Minibinder design against an IclR family transcriptional regulator from Alphaproteobacteria

Target sequence: MQIFDFFDEVGREAKASEIGGRLNFPQSSTSVLLNSLVEMGFLDYEERTRTFLPSPRIALLGSRLGAGPMRDGRVIRIMEALADRTGETIILAIRNGPYALDVKVIQGKQPNAIIIPQGQRRLAVRSAAGLALLKDEPDALIAALCRRANAESNDDTRIDLNQVRADLEYTRTYGYFFSRELAVGGVGAIAVPLQTGLDGGSRKFAIAVSGQVQEIALREADIVKAIKDEITSGLLPEQSPGV

Starting binder sequence: DDDDEDEDEDDRALIRAIKSVMRRAQRLFEIAESDSDDEDDAEEFAAVVLEFMLDDIEKILRKSAERRRRR

Here is the predicted structure of the unmutated complex.
């Protein structure tokens, strides 16, 4: 149970004892959490009443996701299941301007799993996750992104716009893209677009399974099936009828 | 008066873990703000980062609470 769900429900400030009681945390853990959130500027503390309230900026950010699969942990559980099934490193990415940005990474458990730092970014047209994020974007945007990518590279790393168009068509047709060393030598990544539908359709994500290219290639069909299966089952409402 | 030394160390370790998660999230907030051409996109990105930061913190707190019950 997340602390900001509590504040959305009660719609007012609250004392530490009320917050800890609702979240079912020991009092010492609750105090550590609340003091840390105040220190970082996520909560405001009023000394006179000894109460806590989300800061205005954070309250606004918390409301933008609504009560969907990002907020209720379904996407995290999908990623954890994929890490368990594949042993490989799992990435959730979003598009930020010309980049795909890794907003969550679950490191693979196999000894030879690749290590990907959270917060790494790559040009969207040069990665499997980026191509998955771009699959429905206008061609004019794709051309502009390729021009920008080429302005930042030398001749050995030039992006062929016609190849990017073909890769996007593959992604639209087959629902995934397998990148072989496109972003990093020796690395293969299979990415699938993730659309939650519950957000009203604005935010797009991609889930990727990344590893050593030869190992990913040997398991391509199995990995694609695993990603699609986990997305399908994981986005269903928990124990509720589907829409 | 010395029985609380283990709890003080546990609290310090918990604080360090939570701050580590928050620092990683802060770096993502900064990347989103510096690279976005669209303020609405930056806010949606920041909301995703916030949600994952809170999930990580909740896991840390649940593990800490479980360890304290075993004592």
């Amino acid at each position: 149970m997340q602390i900001f769900d509590f504040f959305d429900e009660v719609g007012r400030e609250a004392k530490a004892s009320e917050i800890g009681g609702r979240l079912n945390f020991p009092q010492s853990s609750t105090s550590v959490l609340l003091n840390s959130l105040v220190e970082m500027g996520f909560l405001d503390y009023e000394e006179r009443t000894r109460t806590f309230l989300p800061s205005p900026r954070i309250a606004l950010l918390g409301s933008r996701l609504g009560a969907g699969p990002m907020r209720d942990g379904r996407v995290i559980r999908i990623m954890e299941a994929l890490a368990d099934r594949t042993g490989e490193t799992i990435i959730l990415a979003i598009r930020n301007g010309p980049y795909a940005l890794d907003v969550k990474v679950i490191q693979g458990k196999q000894p030879n799993a690749i290590i990907i730092p959270q917060g790494q970014r790559r040009l969207a047209v040069r990665s499997a996750a980026g191509l998955a994020l771009l699959k429905d974007e206008p061609d004019a945007l794709i051309a502009a992104l390729c021009r920008r990518a080429n302005a930042e590279s030398n001749d050995d790393t030039r992006i062929d716009l016609n190849q990017v168009r073909a890769d996007l068509e593959y992604t639209r047709t087959y629902g995934y893209f397998f990148s072989r060393e496109l972003a990093v030598g020796g690395v293969g990544a299979i990415a699938v677009p993730l659309q939650t539908g519950l957000d009203g359709g604005s935010r797009k994500f991609a889930i990727a399974v990344s590893g050593q290219v030869q190992e990913i290639a040997l398991r391509e069909a199995d990995i694609v099936k695993a990603i699609k299966d986990e997305i399908t089952s994981g986005l269903l409402p928990e124990q509720s009828p589907g829409v | 008066d010395d029985d609380d030394e283990d709890e003080d160390e546990d609290d310090r370790a918990l604080i360090r873990a939570i701050k580590s998660v928050m620092r990683r999230a802060q770096r993502l907030f900064e990347i989103a703000e510096s690279d976005s051409d669209d303020e609405d996109d930056a806010e949606e990105f920041a909301a995703v980062v916030l949600e994952f930061m809170l999930d990580d913190i909740e896991k840390i707190l649940r593990k800490s609470a479980e360890r304290r019950r075993r004592r």

All structures and outcomes described here were predicted by computation, and none was measured in a binding experiment.

Trial 1. F45Y/L50M/L54A, all in the binder's second helix, gave a poorer predicted binder than the starting design. The changes added a hydroxyl to an aromatic ring, made one hydrophobic side chain more flexible and shortened another. Neither design could be placed reliably on the target, so there were no trustworthy contacts to explain the difference. The starting design remained the incumbent.

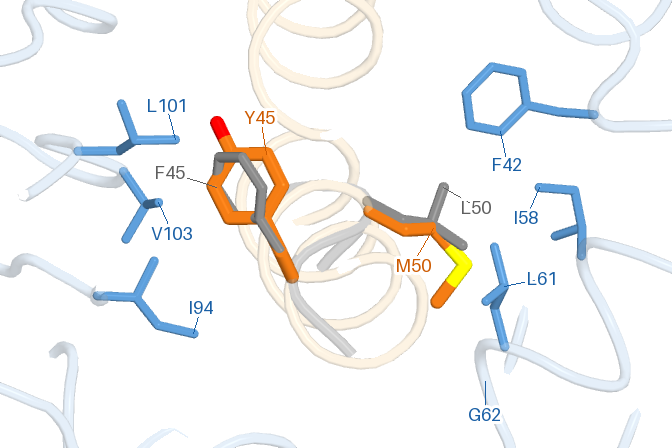
F45Y and L50M near target F42, I58, L61, I94 and V103, with old side chains in gray, new ones in orange and target residues in blue. These views use one predicted model apiece and draw its polar contacts as dashes; only those that persist from model to model count as bonds in the text.

Trial 2. L54M left the modelled interaction about as it was. Methionine kept this second-helix position hydrophobic and similar in size, and the binder's position on the target was still uncertain. The change was not kept.

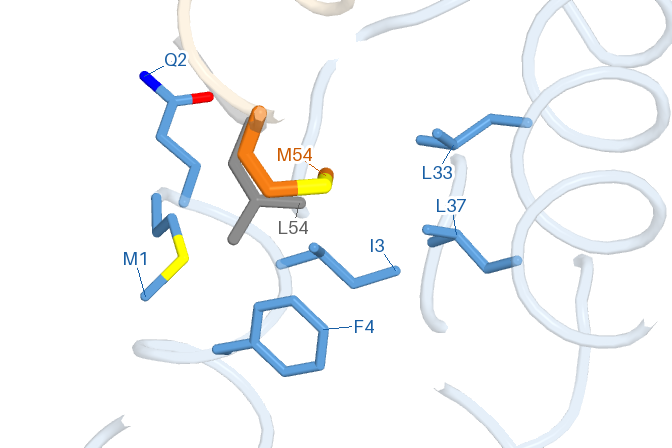
L54M with target M1, Q2, I3, F4, L33 and L37.

Trial 3. With F45N, the modelled interaction got stronger. The phenylalanine design had no dependable placement, but this one settled on the target, with binder N45 lying against target I94 and hydrogen bonding to the backbone of R95 and to N96 and R203. Asparagine's short amide can both donate and accept hydrogen bonds, which a phenyl ring cannot, and it probably suited the polar groups at this edge of the target's sheet. F45N became the incumbent.

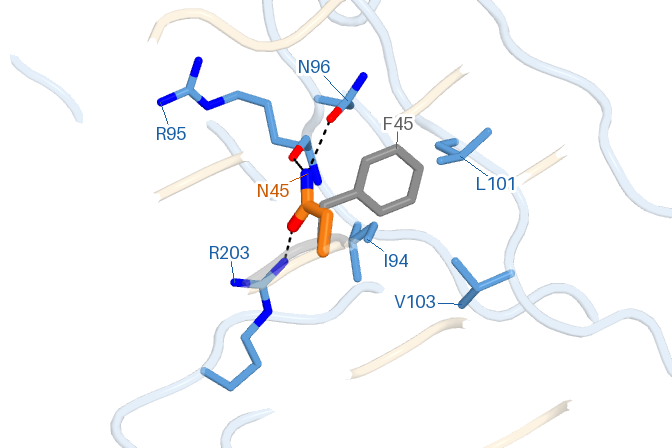
F45N with target I94, R95, N96, L101, V103 and R203.

Trial 4. I31A/E33R/N45F was expected to reduce affinity, and the binder's placement became uncertain again. In the incumbent's first helix, I31 had rested on target L101 and made a backbone hydrogen bond to N96, while E33 had formed a salt bridge with target R57. Alanine removed hydrophobic bulk, arginine reversed the charge, and N45F undid the previous gain. That reversal alone could account for the result, so the other two changes could not be judged. All three were dropped.

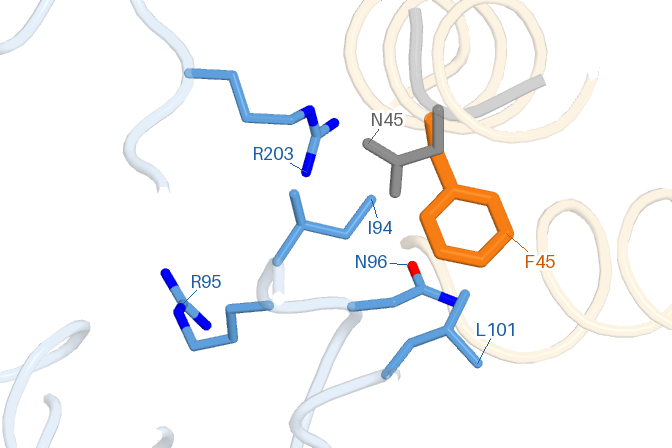
N45F with target I94, R95, N96, L101 and R203.

Trial 5. R24N/S36A/E51F produced a much better predicted binder. In the second helix, E51 had lain against target L65 and R71, and phenylalanine extended that contact to M1, M70 and I76. Position 24, in the first helix, only grazed target Q118 with either side chain. In the binder's loop, S36A gave up a hydrogen bond to target N96. Smaller shifts followed elsewhere, including binder M22 moving from target L37 to L33. Replacing a carboxylate with an aromatic ring in a largely hydrophobic patch was the likeliest source of the gain, although this trial did not separate the changes. All three were carried forward.

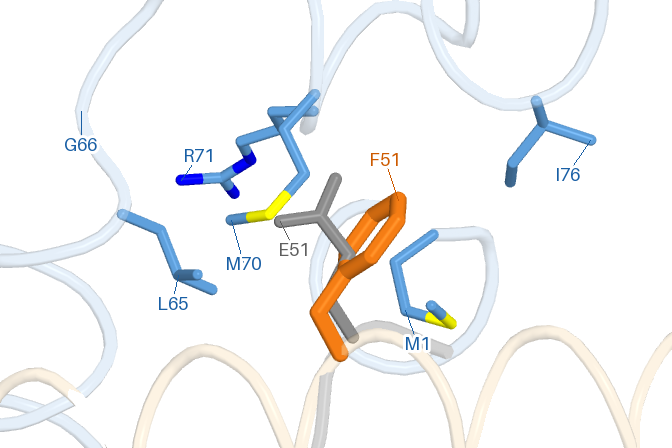
E51F with target M1, L65, M70, R71 and I76.

Trial 6. The modelled interaction got much weaker with I18L/N45L/A47V. Position 18, in the first helix, touched target S29 before and after. Leucine at 45 sat against target I94, N96 and R203 but lost asparagine's hydrogen bonds to R95 and N96. Valine at 47 kept alanine's contacts with target L61 and L65 and also reached R64, while binder E43 lost its salt bridge to that arginine. Losing the amide at 45 plausibly mattered, in line with trial 3, but crowding at 47 could also have contributed. The incumbent stood.

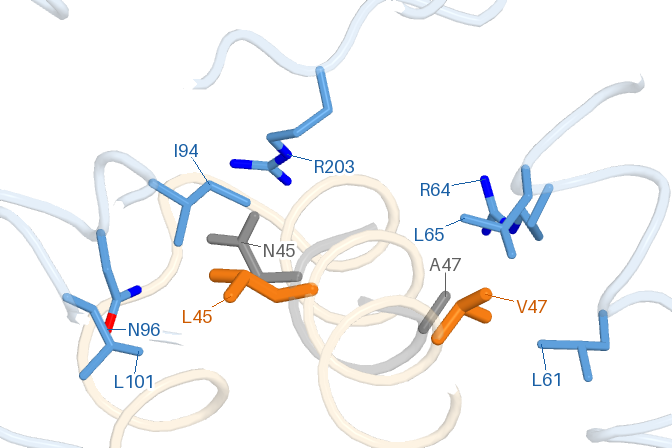
N45L and A47V with target L61, R64, L65, I94, N96 and R203.

Trial 7. S34R, near the end of the first helix, was expected to enhance affinity. Neither serine nor arginine made a lasting contact with the target, so the local contacts did not explain the gain. Elsewhere, binder D40 gained a backbone hydrogen bond to target R64, and binder R62 reached target F25 and the backbone of L23, while binder I18, K19 and M22 lost some packing. The effect may have been indirect, perhaps because arginine favors a helix more than serine does. S34R joined the incumbent.

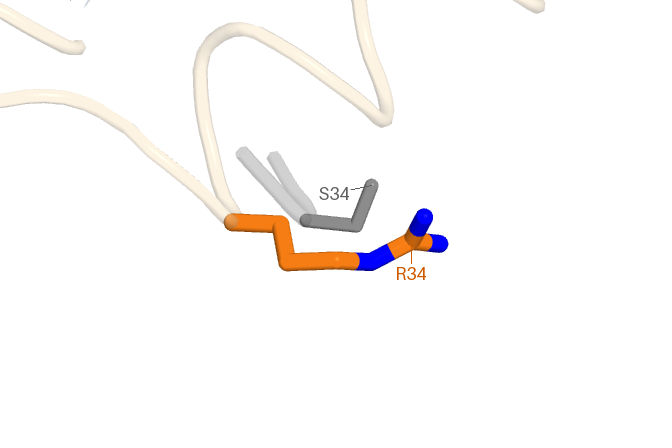
S34R, with no target residue close enough to be drawn.

Trial 8. R68N made little difference to the predicted affinity. Near the end of the second helix, R68 had hydrogen bonded to target S28, whereas the shorter asparagine only brushed P26. The binder picked up some packing on target L33 and Q2 and lost the hydrogen bond from its D40 to target R64. The bond to S28 thus appeared dispensable, or was offset by these shifts. The incumbent kept R68.

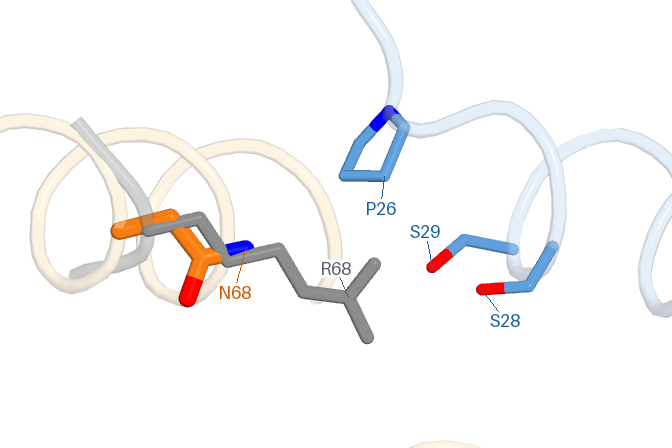
R68N with target P26, S28 and S29.

Trial 9. D35P made the design a far poorer predicted binder. At the end of the first helix, D35 had lain against target Y99 and formed a salt bridge with R121. Proline held neither contact, and further away binder F51 lost touch with target I76. Besides removing the charge, proline restricts the backbone and lacks an amide hydrogen, so it may have distorted the helix end and the loop that follows. The change was discarded.

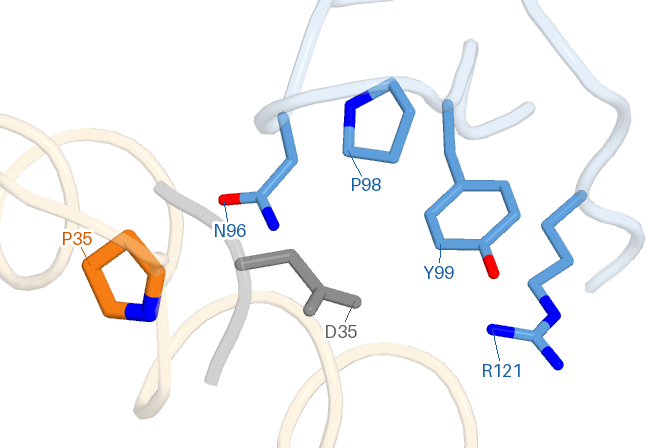
D35P with target N96, P98, Y99 and R121.

Trial 10. After R27Q/I31Q/L61Q, the modelled interaction was essentially unchanged. Position 27, in the first helix, stayed at the margin near target G119. Glutamine at 31 preserved isoleucine's packing on target L101 and R121, along with the backbone hydrogen bond to N96. In the second helix, binder L61 had touched target F25, S29 and L33. Glutamine there kept F25 and bonded to the backbone of L23, a bond that binder R62 lost. The contacts seemed to have been mostly preserved or traded, and the incumbent was retained.

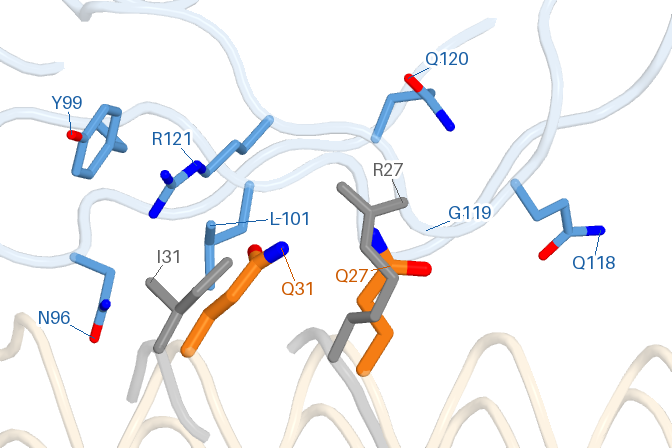
I31Q and R27Q with target N96, Y99, L101, Q118, G119 and R121.

Trial 11. D11Q/D35M/L50I was neither a better nor a poorer predicted binder. Early in the first helix, D11Q gave up a hydrogen bond to target S28. Isoleucine at 50 still touched target F42 but no longer reached I58 and L61. Methionine at 35 stayed against target Y99 without the salt bridge to R121. That this was tolerated suggested that the large loss with proline came from the backbone or the lost Y99 packing more than from the missing charge. None of the changes was kept.

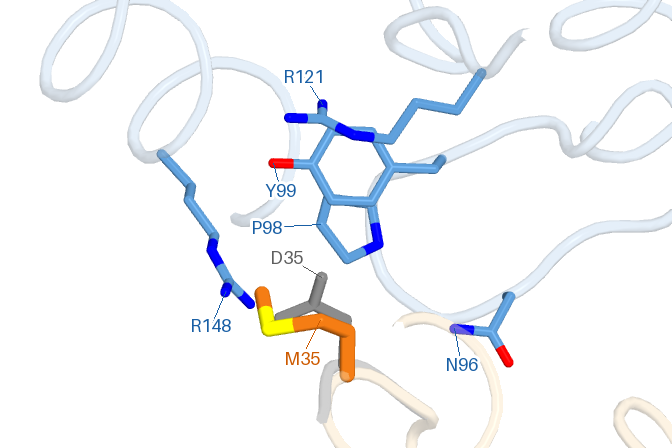
D35M with target N96, P98, Y99 and R121.

Trial 12. E43R was expected to leave affinity about the same. Near the start of the second helix, E43 had formed a salt bridge with target R64. Arginine still lay against R64 but brought a like charge close to it, and binder D40 lost its backbone hydrogen bond there. The contacts alone would have suggested a penalty, so the two long side chains may have had room to keep their charges solvated. The incumbent did not change.

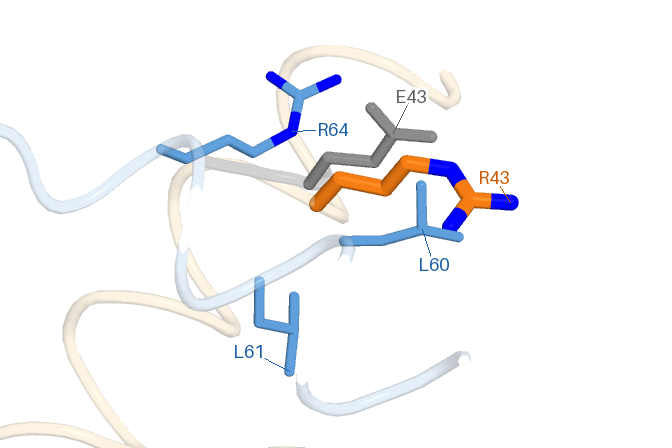
E43R with target L60, L61 and R64.

Trial 13. V49L/D55E/K59R, all in the second helix, had no clear effect on the modelled interaction. Valine at 49 had hardly reached target V103, and leucine packed against both V103 and L101. Glutamate at 55 stayed on target I76 but lost aspartate's salt bridge to K104. Arginine at 59 gained a salt bridge to target E80 while remaining, like lysine, close to the positive K104. Gains and losses may have cancelled, and the changes were not adopted.

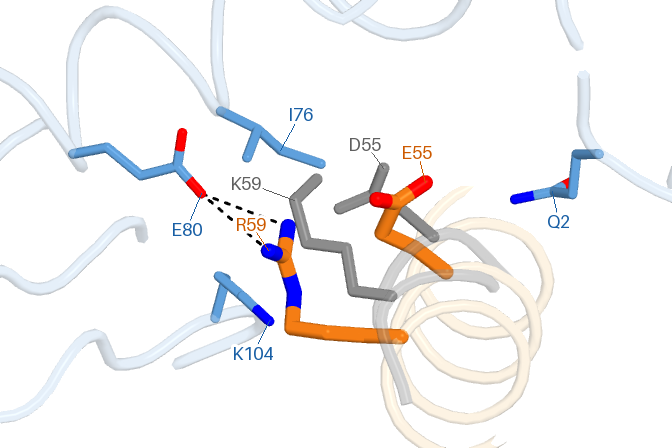
K59R and D55E with target Q2, I76, E80 and K104.

Trial 14. F51D gave a poorer predicted binder. The phenylalanine had packed against target Q2, L65, M70, R71 and I76, with a backbone hydrogen bond to Q2. Aspartate kept only M70 and R71, and its new salt bridge with R71 did not make up the difference. Binder D55 also lost its salt bridge to target K104. This single change supported the inference from trial 5 that the patch preferred a large hydrophobic side chain to an acidic one. F51 stayed.

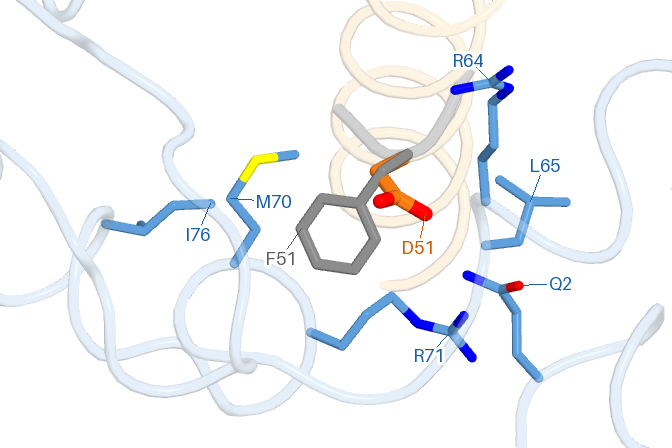
F51D with target Q2, L65, M70, R71 and I76.

Trial 15. F29V/A47M/V49R was expected to reduce affinity sharply, and the binder no longer had a reliable placement. In the incumbent, F29 in the first helix had packed on target F42, A47 had sat against target L61 and L65, and V49 had been just within reach of target V103. The changes shrank the first side chain, enlarged the second and put a charge beside a hydrophobic surface at the third. Any of these could have been responsible, and none was kept.

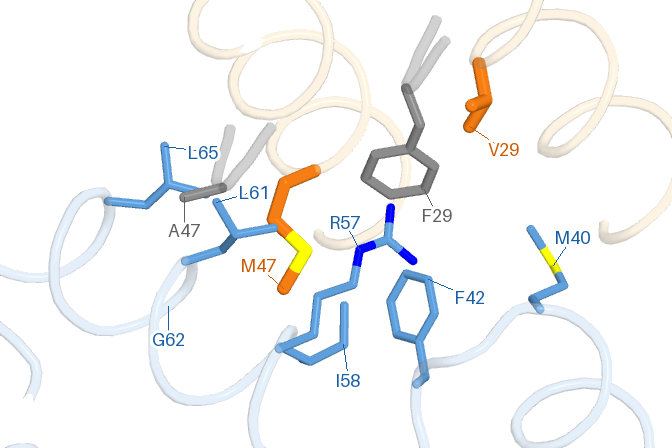
A47M and F29V with target M40, F42, I58, L61 and L65.

The best design overall was the incumbent from trial 7, carrying R24N/S34R/S36A/F45N/E51F. It was a much better predicted binder than the starting design, and its interface was modelled with confidence.

Final binder sequence: DDDDEDEDEDDRALIRAIKSVMRNAQRLFEIAERDADDEDDAEENAAVVLFFMLDDIEKILRKSAERRRRR

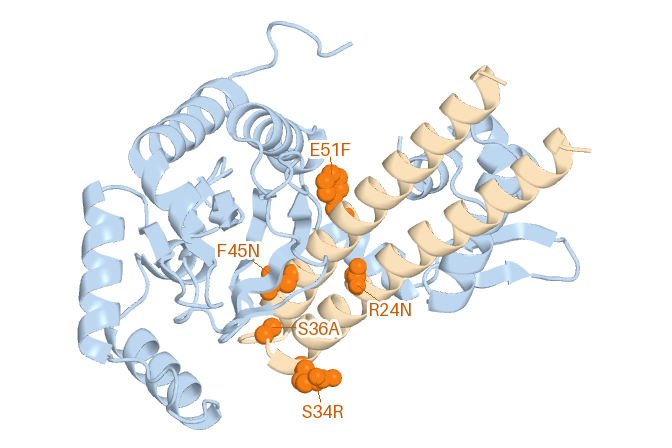
The final complex, with the target in pale blue, the binder in pale orange and side chains that differ from the start as orange spheres.

For this target, the predictions favored a small polar amide at binder position 45, hydrogen bonding to target R95 and N96, and a large hydrophobic ring at 51, against target L65, M70 and I76. Around these, binder V48 and F52 covered target M70 and V103, while F29, L50 and M53 packed on target F42, although none of these was tested alone. Arginine was favored over serine at 34 despite making no steady contact. Individual polar contacts from binder positions 11, 35, 43, 55 and 68 appeared replaceable.

The predictions argued against phenylalanine at 45, an acidic residue at 51 and proline at 35. Leucine at 45, side chains larger than alanine at 47, a smaller one at 29 and arginine at 49 were also suspect, but each appeared only alongside other changes.